# A minibinder against a nuclear transport factor 2 family protein

The target was a nuclear transport factor 2 family protein from Alphaproteobacteria. Its binding site took in several β-strands, the loops beside them and a helical face. The 81-residue binder met it mainly with two strands and the first two of its helices.

Target sequence: MSAAALEALQEAERAFNAAMVSNDPTRIACTTQDWVLVTPERGPIPAQAILSAIGSGVLSHDTMTKTTHHVHLLGNVATVTGRGQNTGMFRGEPISADEWITGRVTGGGAY

Starting binder: GFIVISFFSFRAEDLPGKTVEEIVEEMIELIQPVTRKMSDEDIESAKEVLREAIKEYRDERPKNGDDYFNASYMIIVYIKQ

Backbone model:
């Protein structure tokens, strides 16, 4: 995989993470294309549900970072595999997606 | 540039007992309707990159130890515009 492709993916990841912590649905939509979130507890969650929850204030993110382990690129499609961390609020309760770094455990994503 | 089209978060327990092929087909099925906007070539590319990502995740579990065993792992799928 070329260095230019890797840099472009890293920029896209930074933009997505920054958009998520802005809690602005319009900014988030600019970094995605009608996307779907799938978690161990739920799936699939369409982008509109996530954006609506953020727009209403039911869901918010305070932090979002990712540690990339592997990248695969074929044609126009890439996967980034890694460990993600995020914190925020869902329905008035604190949430965290990566308890091992913070020492906290959540029983399921806020999504 | 690249944009996000899917985001998978899963735990290690979700993978035992299934082949890589079964996991990848389930992942593709779970992200409808996103795939309806993708060409057949892009869908096949997505299956292949997901296959490699799942193989690596399964290979790394024993090497990374149990400290991270229950952490959520993420596979984020991007498409080039």
């Amino acid at each position: 995989m070329s260095a230019a492709a890797l840099e472009a993916l890293q920029e896209a990841e930074r933009a997505f993470n920054a958009a998520m912590v802005s809690n602005d649905p319009t900014r988030i939509a600019c970094t995605t294309q009608d996307w779907v979130l799938v978690t161990p507890e739920r799936g699939p969650i369409p982008a509109q549900a996530i954006l609506s929850a953020i727009g209403s204030g039911v869901l918010s993110h305070d932090t979002m970072t990712k540690t990339t382990h592997h990248v695969h690129l074929l044609g126009n499609v890439a996967t980034v595999t890694g460990r993600g961390q995020n914190t925020g609020m869902f329905r008035g309760e604190p949430i965290s997606a990566d308890e091992w770094i913070t020492g906290r455990v959540t029983g399921g994503g806020a999504y | 540039g690249f944009i996000v089209i899917s985001f998978f978060s899963f735990r290690a327990e979700d993978l035992p007992g299934k082949t890589v092929e079964e996991i990848v087909e389930e992942m593709i099925e779970l992200i409808q309707p996103v795939t309806r906007k993708m060409s057949d070539e892009d869908i096949e590319s997505a299956k292949e990159v997901l296959r490699e990502a799942i193989k690596e995740y399964r290979d790394e579990r024993p090497k990374n130890g149990d400290d991270y065993f229950n952490a959520s792992y993420m596979i984020i799928v991007y498409i080039k515009q």

All structures and outcomes here were computed, and none has been tested in the lab. Each variant was made from the reference, meaning the best design up to that point, and compared with it.

## The two binder strands and nearby loops

The first variant combined I5V and Y78K. In the binder's first strand, Ile5 made a backbone hydrogen bond to the target's Val36. In its second, Tyr78 lay against the target's Leu9, Ala12, Glu13 and Val80 and paired with the backbone of Ala78. The variant was predicted to bind far worse and could not be placed reliably. Lysine probably suited this largely nonpolar patch poorly, though I5V may have contributed.

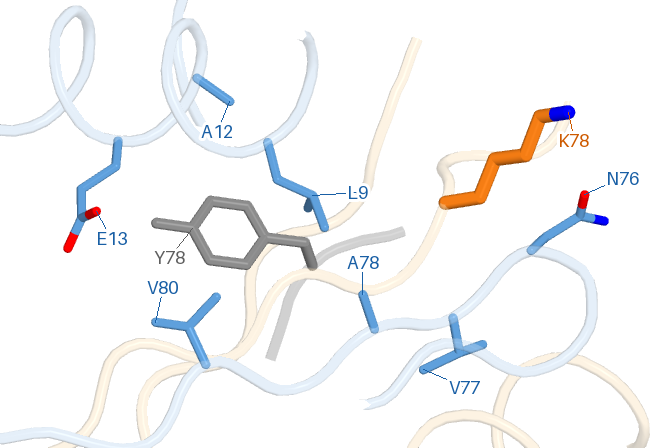
Y78K laid onto the reference pose near the target's Leu9, Ala12, Glu13 and Val80, with the old side chain gray, the new one orange and target residues blue. Throughout, dashed lines are the polar contacts of just the one model drawn; a bond that most other predictions lack is treated as absent in the text.

F2L and Y68E came next. The binder's Phe2 touched the target's Ala8, Leu9 and Leu73, while Tyr68, in the third helix, touched the target's Trp100. Predicted binding was worse. The shorter Leu2 no longer reached Leu73, and Glu68 found no lasting partner, so losing either ring could have been the cause.

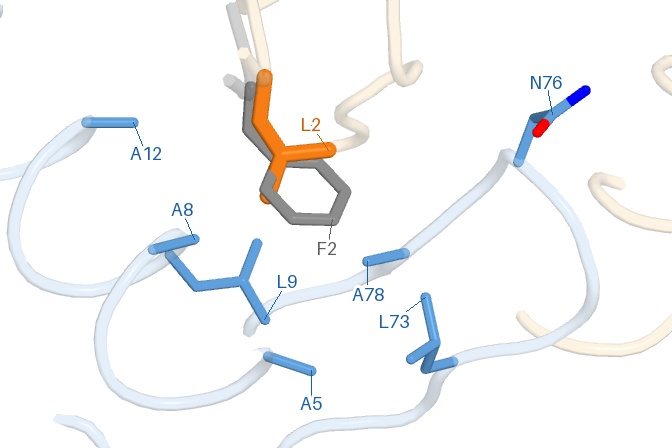
F2L beside the target's Ala8, Leu9 and Leu73.

Another variant paired F7L with Y78H. The binder's Phe7 rested against the target's Phe16, Leu37 and Lys66, and Tyr78 covered the patch around the target's Leu9. It was predicted to bind far worse, with no dependable placement. Both replacements of Tyr78 had now accompanied a large loss, suggesting that a smaller, more polar ring was also a poor substitute.

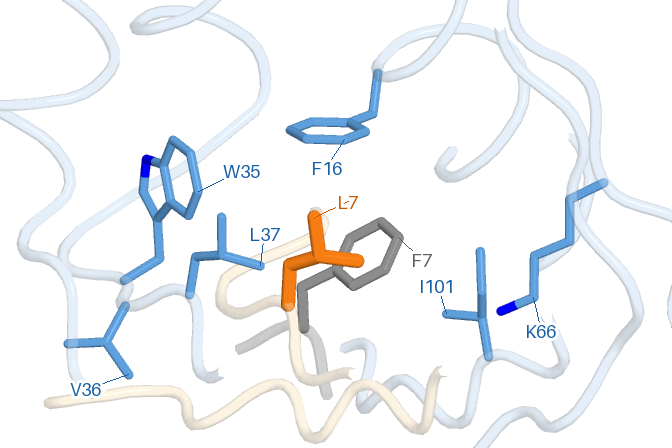
F7L with the target's Phe16, Leu37 and Lys66.

R11L changed a binder loop residue that touched the target's Pro40 and formed a salt bridge with Glu41. Its companion, M74Q, changed a second-strand residue that touched the target's Lys66 and paired with Gly82. This variant was predicted to bind better, and both swaps entered the reference. Leu11 had no steady partner, while Gln74 kept the backbone bond, touched the target's Gly84 and hydrogen-bonded to Asp98. An amide may have suited these polar surroundings, but neither swap was tested alone.

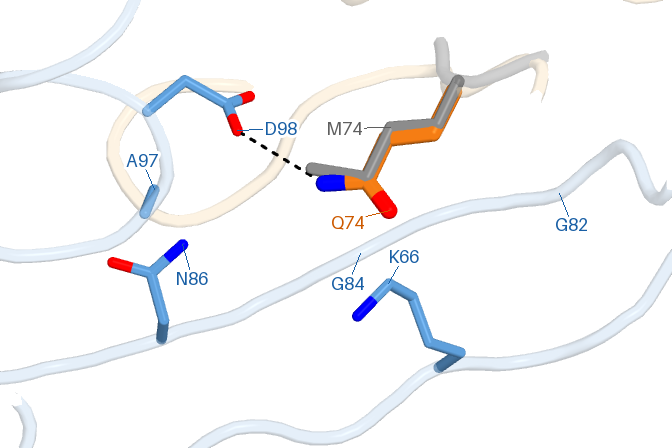
M74Q among the target's Lys66, Gly82, Gly84 and Asp98.

A46D and I79T followed. Ala46, in the binder's second helix, only grazed the target's Val77, and second-strand Ile79 lay against the target's Asn76 and Val77. The prediction was for far worse binding, without a trustworthy pose. Both swaps put polar groups near a valine, where shedding their water would probably have earned little in return.

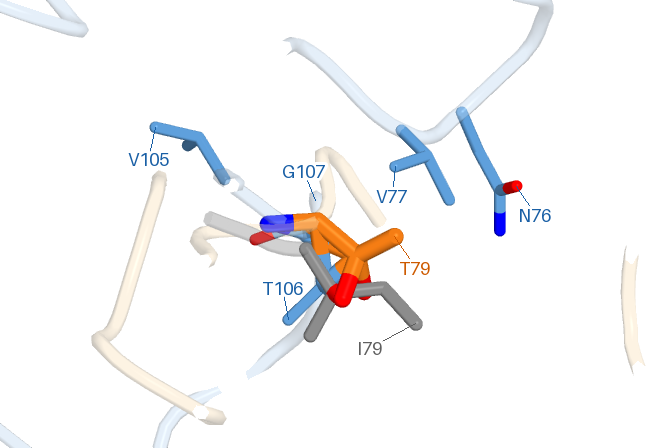
I79T near the target's Asn76 and Val77.

V4L and K80R altered both strands. The binder's Val4 touched the target's Phe16 and bonded to the backbone of Thr31 and Gln33, while Lys80 paired with the target's Asn76. The variant was predicted to bind better and became the reference. Leu4 kept Phe16 and also reached the target's Thr32 and Trp35, and Arg80 repeated lysine's contacts. Fuller packing beside the aromatic rings was a plausible reason, although arginine's share was unknown.

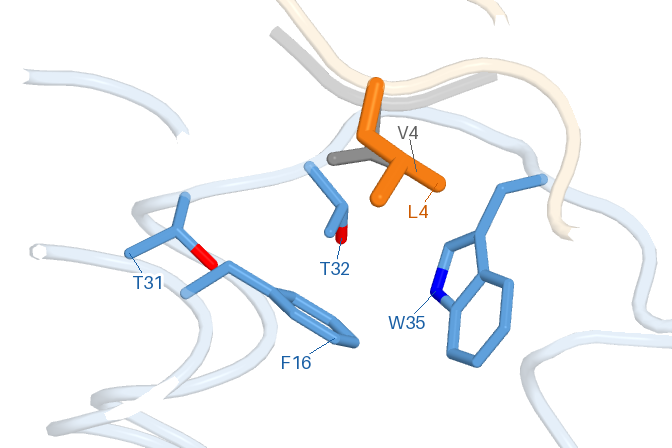
V4L with the target's Phe16, Thr31, Thr32 and Trp35.

Next were I3V and S72P. The binder's Ile3 touched the target's Thr32 and Gln33, and its loop residue Ser72 hydrogen-bonded to the target's Gly84 and Asp98. Predicted binding was better, and both swaps were kept. Val3 shifted to the target's Cys30 and Thr31, and neighboring Leu4 now bonded to the backbone of Cys30 and Thr32. Pro72 only brushed the target. The new strand pairing or a stiffer loop may have outweighed serine's lost bonds.

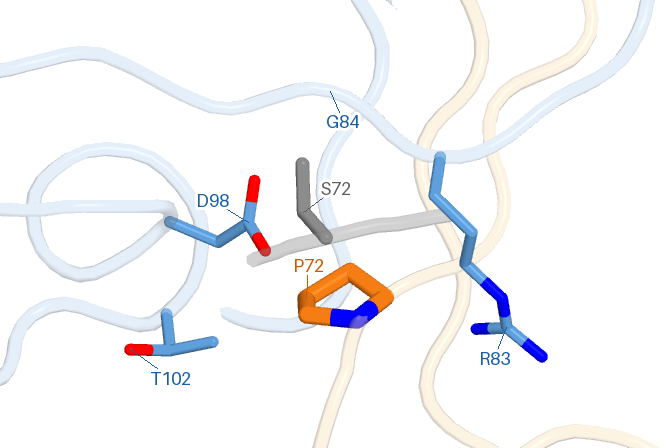
S72P near the target's Arg83, Gly84 and Asp98.

F2M was combined with I79V. The binder's Phe2 now touched the target's Ala5 as well as Ala8, Leu9 and Leu73, and Ile79 still met Asn76 and Val77. This pair was predicted to bind far worse. Met2 kept only Ala8 and Leu9, and Val79 scarcely reached its partners. Both positions seemed to need their original bulk, though their effects could not be separated.

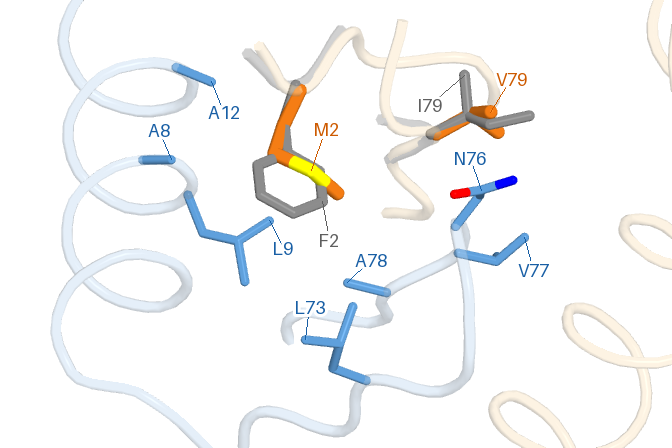
F2M and I79V with the target's Ala8, Leu9, Leu73, Asn76 and Val77.

F7Q and Y73V replaced the binder's Phe7, against the target's Phe16 and Leu37, and Tyr73, which lay along the target's Thr81 to Arg83 and hydrogen-bonded to Thr81. Predicted binding was about the same, and the reference stood. Gln7 lost Phe16 but kept Leu37 and its backbone bonds to Val36 and Val38, while Val73 made only slight contact. Neither ring appeared essential, which pointed toward Y78H in the earlier F7L variant.

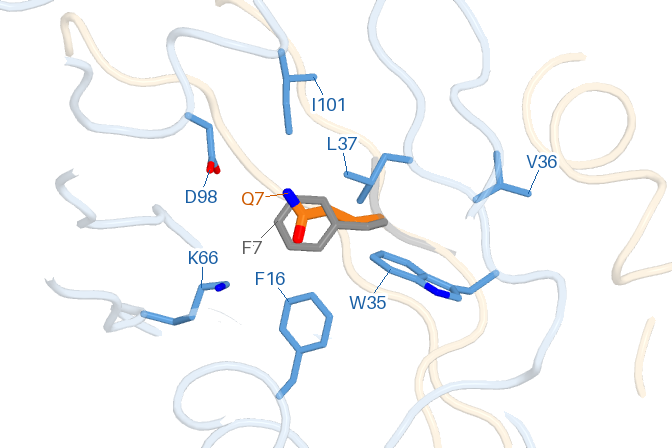
F7Q beside the target's Phe16, Val36 and Leu37.

## The second helix and the strands beside it

L50N changed a second-helix residue that just reached the target's Thr79. With it came I76L, where the binder's isoleucine touched the target's Lys66 and paired with Val80. The variant was predicted to bind far worse, and its placement was uncertain. The contacts gave no explanation, but asparagine favors helices less than leucine, and leucine favors strands less than isoleucine, so the binder's fold may have suffered.

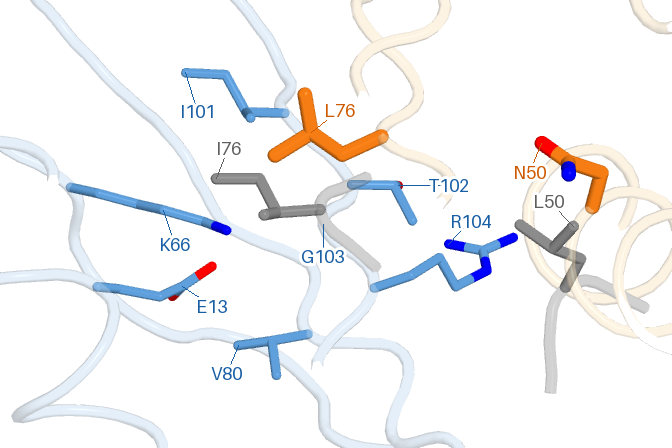
I76L and L50N with the target's Glu13, Lys66, Val80 and Ile101.

L4W and A46W replaced the binder's Leu4, set against the target's Phe16, Thr31 and Trp35, and Ala46, close to the target's Val77. Far worse binding was predicted, and no convincing pose emerged. One or both tryptophans may have been too large to fit.

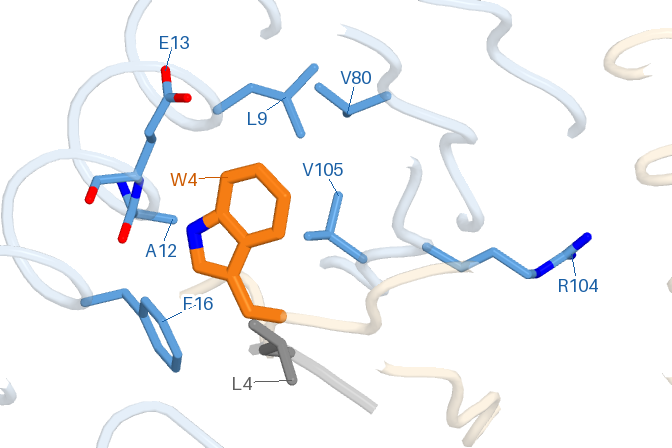
L4W near the target's Leu9, Glu13 and Phe16.

L4R revisited that leucine, together with K37S, at a first-helix lysine that formed a salt bridge with the target's Asp34. The variant was predicted to bind worse. Arg4 kept Phe16 and gained a salt bridge to the target's Glu13, but lost Trp35, and Ser37 only grazed the target's Gln33. The new charge pair apparently did not repay what was lost.

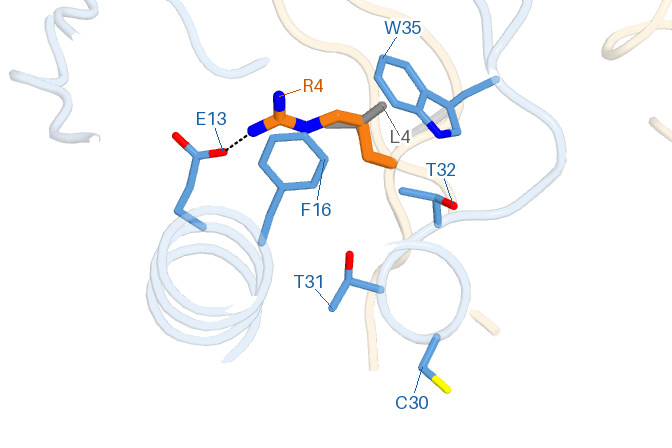
L4R among the target's Glu13, Phe16 and Trp35.

S9L was paired with E52Y. The binder's Ser9 bonded to the backbone of the target's Val38 and touched Ile101, and second-helix Glu52 lay against the target's His72. Predicted binding was far worse, with no reliable pose. Crowding at the end of the first strand was possible, as was a poor fit of tyrosine beside the histidine.

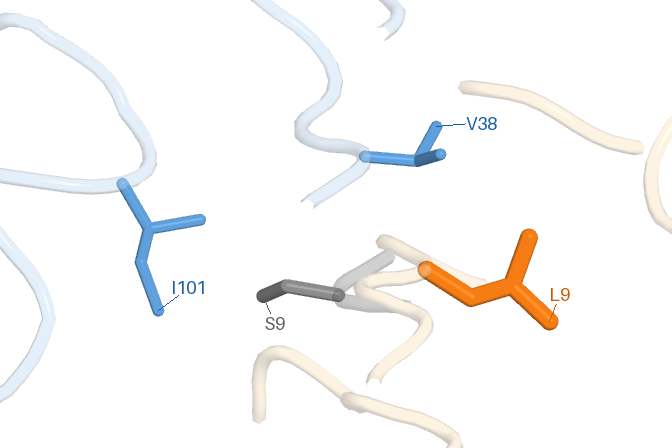
S9L laid onto the reference pose, with the target's Val38 and Ile101.

E60K and I75L followed. The binder's Glu60 hydrogen-bonded to the target's His69 and His70, and Ile75 rested on the target's Thr79 and Thr81. This variant was predicted to bind far worse and could not be positioned with confidence. Lysine cannot accept hydrogen bonds as a carboxylate does, which may have mattered, as may the loss of a β-branched strand residue.

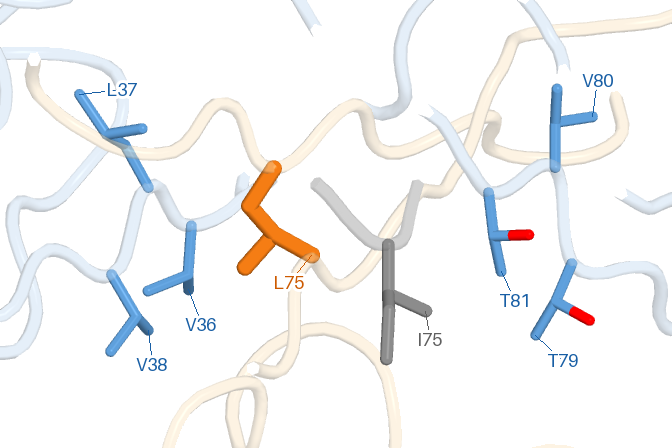
I75L laid onto the reference pose, near the target's Val36, Thr79 and Thr81.

L4P came with V49T. The binder's Leu4 sat by the target's Phe16 and Trp35, and second-helix Val49 touched the target's His72, Leu73, Leu74 and Thr79. Predicted binding was essentially unchanged, and neither swap was kept. Pro4 retained only Phe16, while Thr49 kept His72 and hydrogen-bonded to Thr79. Threonine matches valine in shape, and its new bond may have offset some losses, but the contacts did not explain why proline was tolerated.

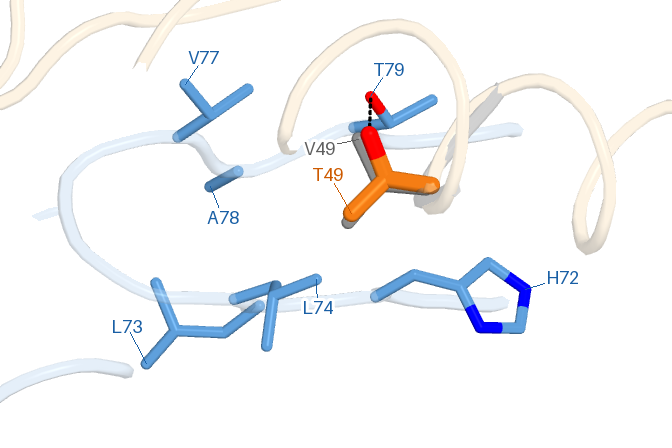
V49T with the target's His72, Leu73, Leu74 and Thr79.

V49I enlarged the same valine, and R80E replaced the binder arginine that now bonded to the backbone of the target's Gly75 as well as Asn76. The pair was predicted to bind worse. Ile49 lost the target's Leu73 but reached Val77 and Ala78, and Glu80 lost the Gly75 bond. Glutamate cannot donate to a backbone carbonyl, a possible reason, though the extra bulk at 49 was another.

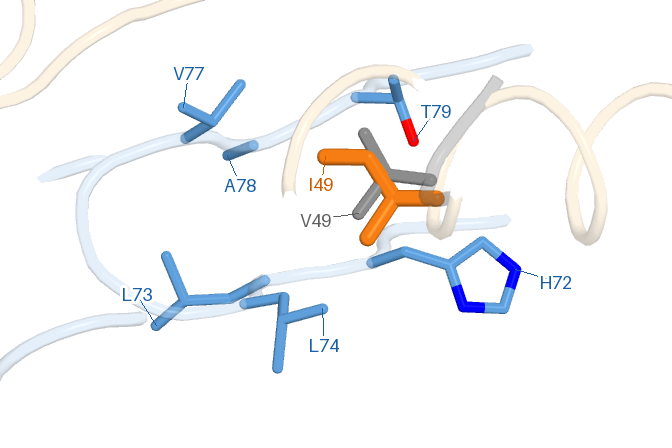
V49I against the target's His72, Leu74, Val77, Ala78 and Thr79.

A46F and R80H changed the binder's alanine near the target's Val77 and its arginine at Gly75 and Asn76. Predicted binding was far worse. The binder shifted, with Phe46 meeting the target's Val77 and Arg104, and His80 pairing with Thr106 and Gly109. A rigid ring at 46 or the loss of arginine may have unsettled the original arrangement.

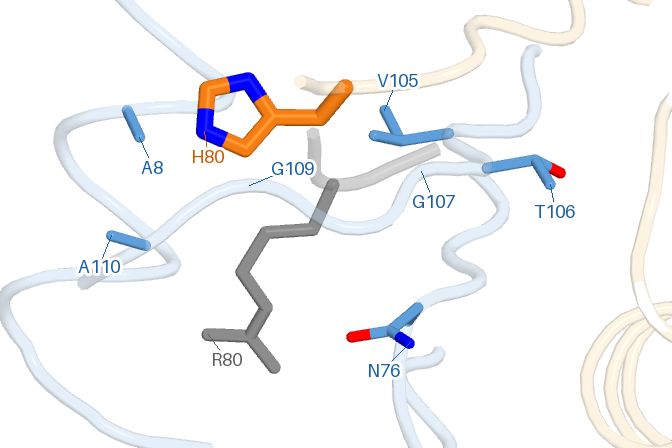
R80H with the target's Asn76, Thr106 and Gly109.

## The target's Cys30–Asp34 loop and Gly82 strand

V3F and A46M replaced the binder's Val3, against the target's Cys30 and Thr31, and Ala46, near the target's Val77. The variant was predicted to bind about as well as the reference, which stayed. Phe3 lay along the target's Thr31 to Gln33, and Met46 settled against Val77. Position 46 thus had room for a longer side chain, perhaps only a flexible, nonpolar one.

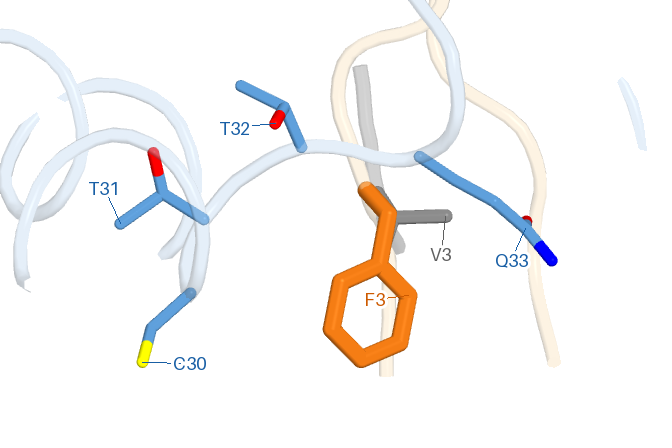
V3F beside the target's Cys30, Thr31, Thr32 and Gln33.

P33G and Q74D changed first-helix Pro33, which brushed the target's Asp34, and the binder's Gln74, which paired with the target's Gly82. Predicted binding hardly changed, and neither swap was adopted. Gly33 had no steady contact. Asp74 kept the pairing, formed a salt bridge with the target's Lys66 and bonded to the Gly84 backbone. The position seemed to accept different polar groups, though the added bonds brought no net gain.

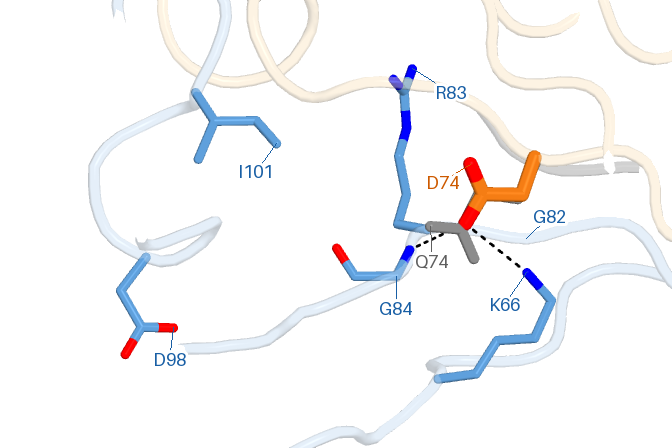
Q74D with the target's Lys66, Gly82 and Gly84.

## The interface as a whole

The best design carried I3V, V4L, R11L, S72P, M74Q and K80R. It was predicted to bind far better than the starting binder, with a confidently modelled interface.

Final binder: GFVLISFFSFLAEDLPGKTVEEIVEEMIELIQPVTRKMSDEDIESAKEVLREAIKEYRDERPKNGDDYFNAPYQIIVYIRQ

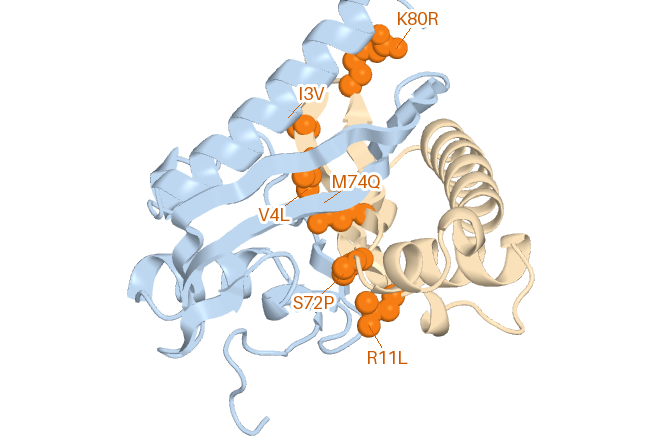
The final complex, with the target pale blue, the binder pale orange and side chains that differ from the start as orange spheres.

Because swaps came in pairs, preferences at single positions remained inferences. The predictions favored backbone pairing along both binder strands: the first with the target's Cys30 to Val38, and the second with its Asn76 to Gly82.

On the binder, they favored phenylalanine at 2 and tyrosine at 78 around the target's Leu9, leucine at 4 by Phe16 and Trp35, and isoleucine at 75, 76 and 79. A valine-sized residue suited 49, a polar one 74, and arginine 80. Glutamates at 52, 56 and 60 faced the target's histidines. Valine at 3, leucine at 11 and proline at 72 came with predicted gains, while positions 3, 7, 33 and 73 tolerated substitution.

The changes to avoid were those that accompanied weaker predicted binding: shrinking 2, 78 or 79, tryptophan or arginine at 4, a charge or aromatic ring at 46, more bulk at 9, 49 or 52, asparagine at 50, lysine at 60, and glutamate or histidine at 80.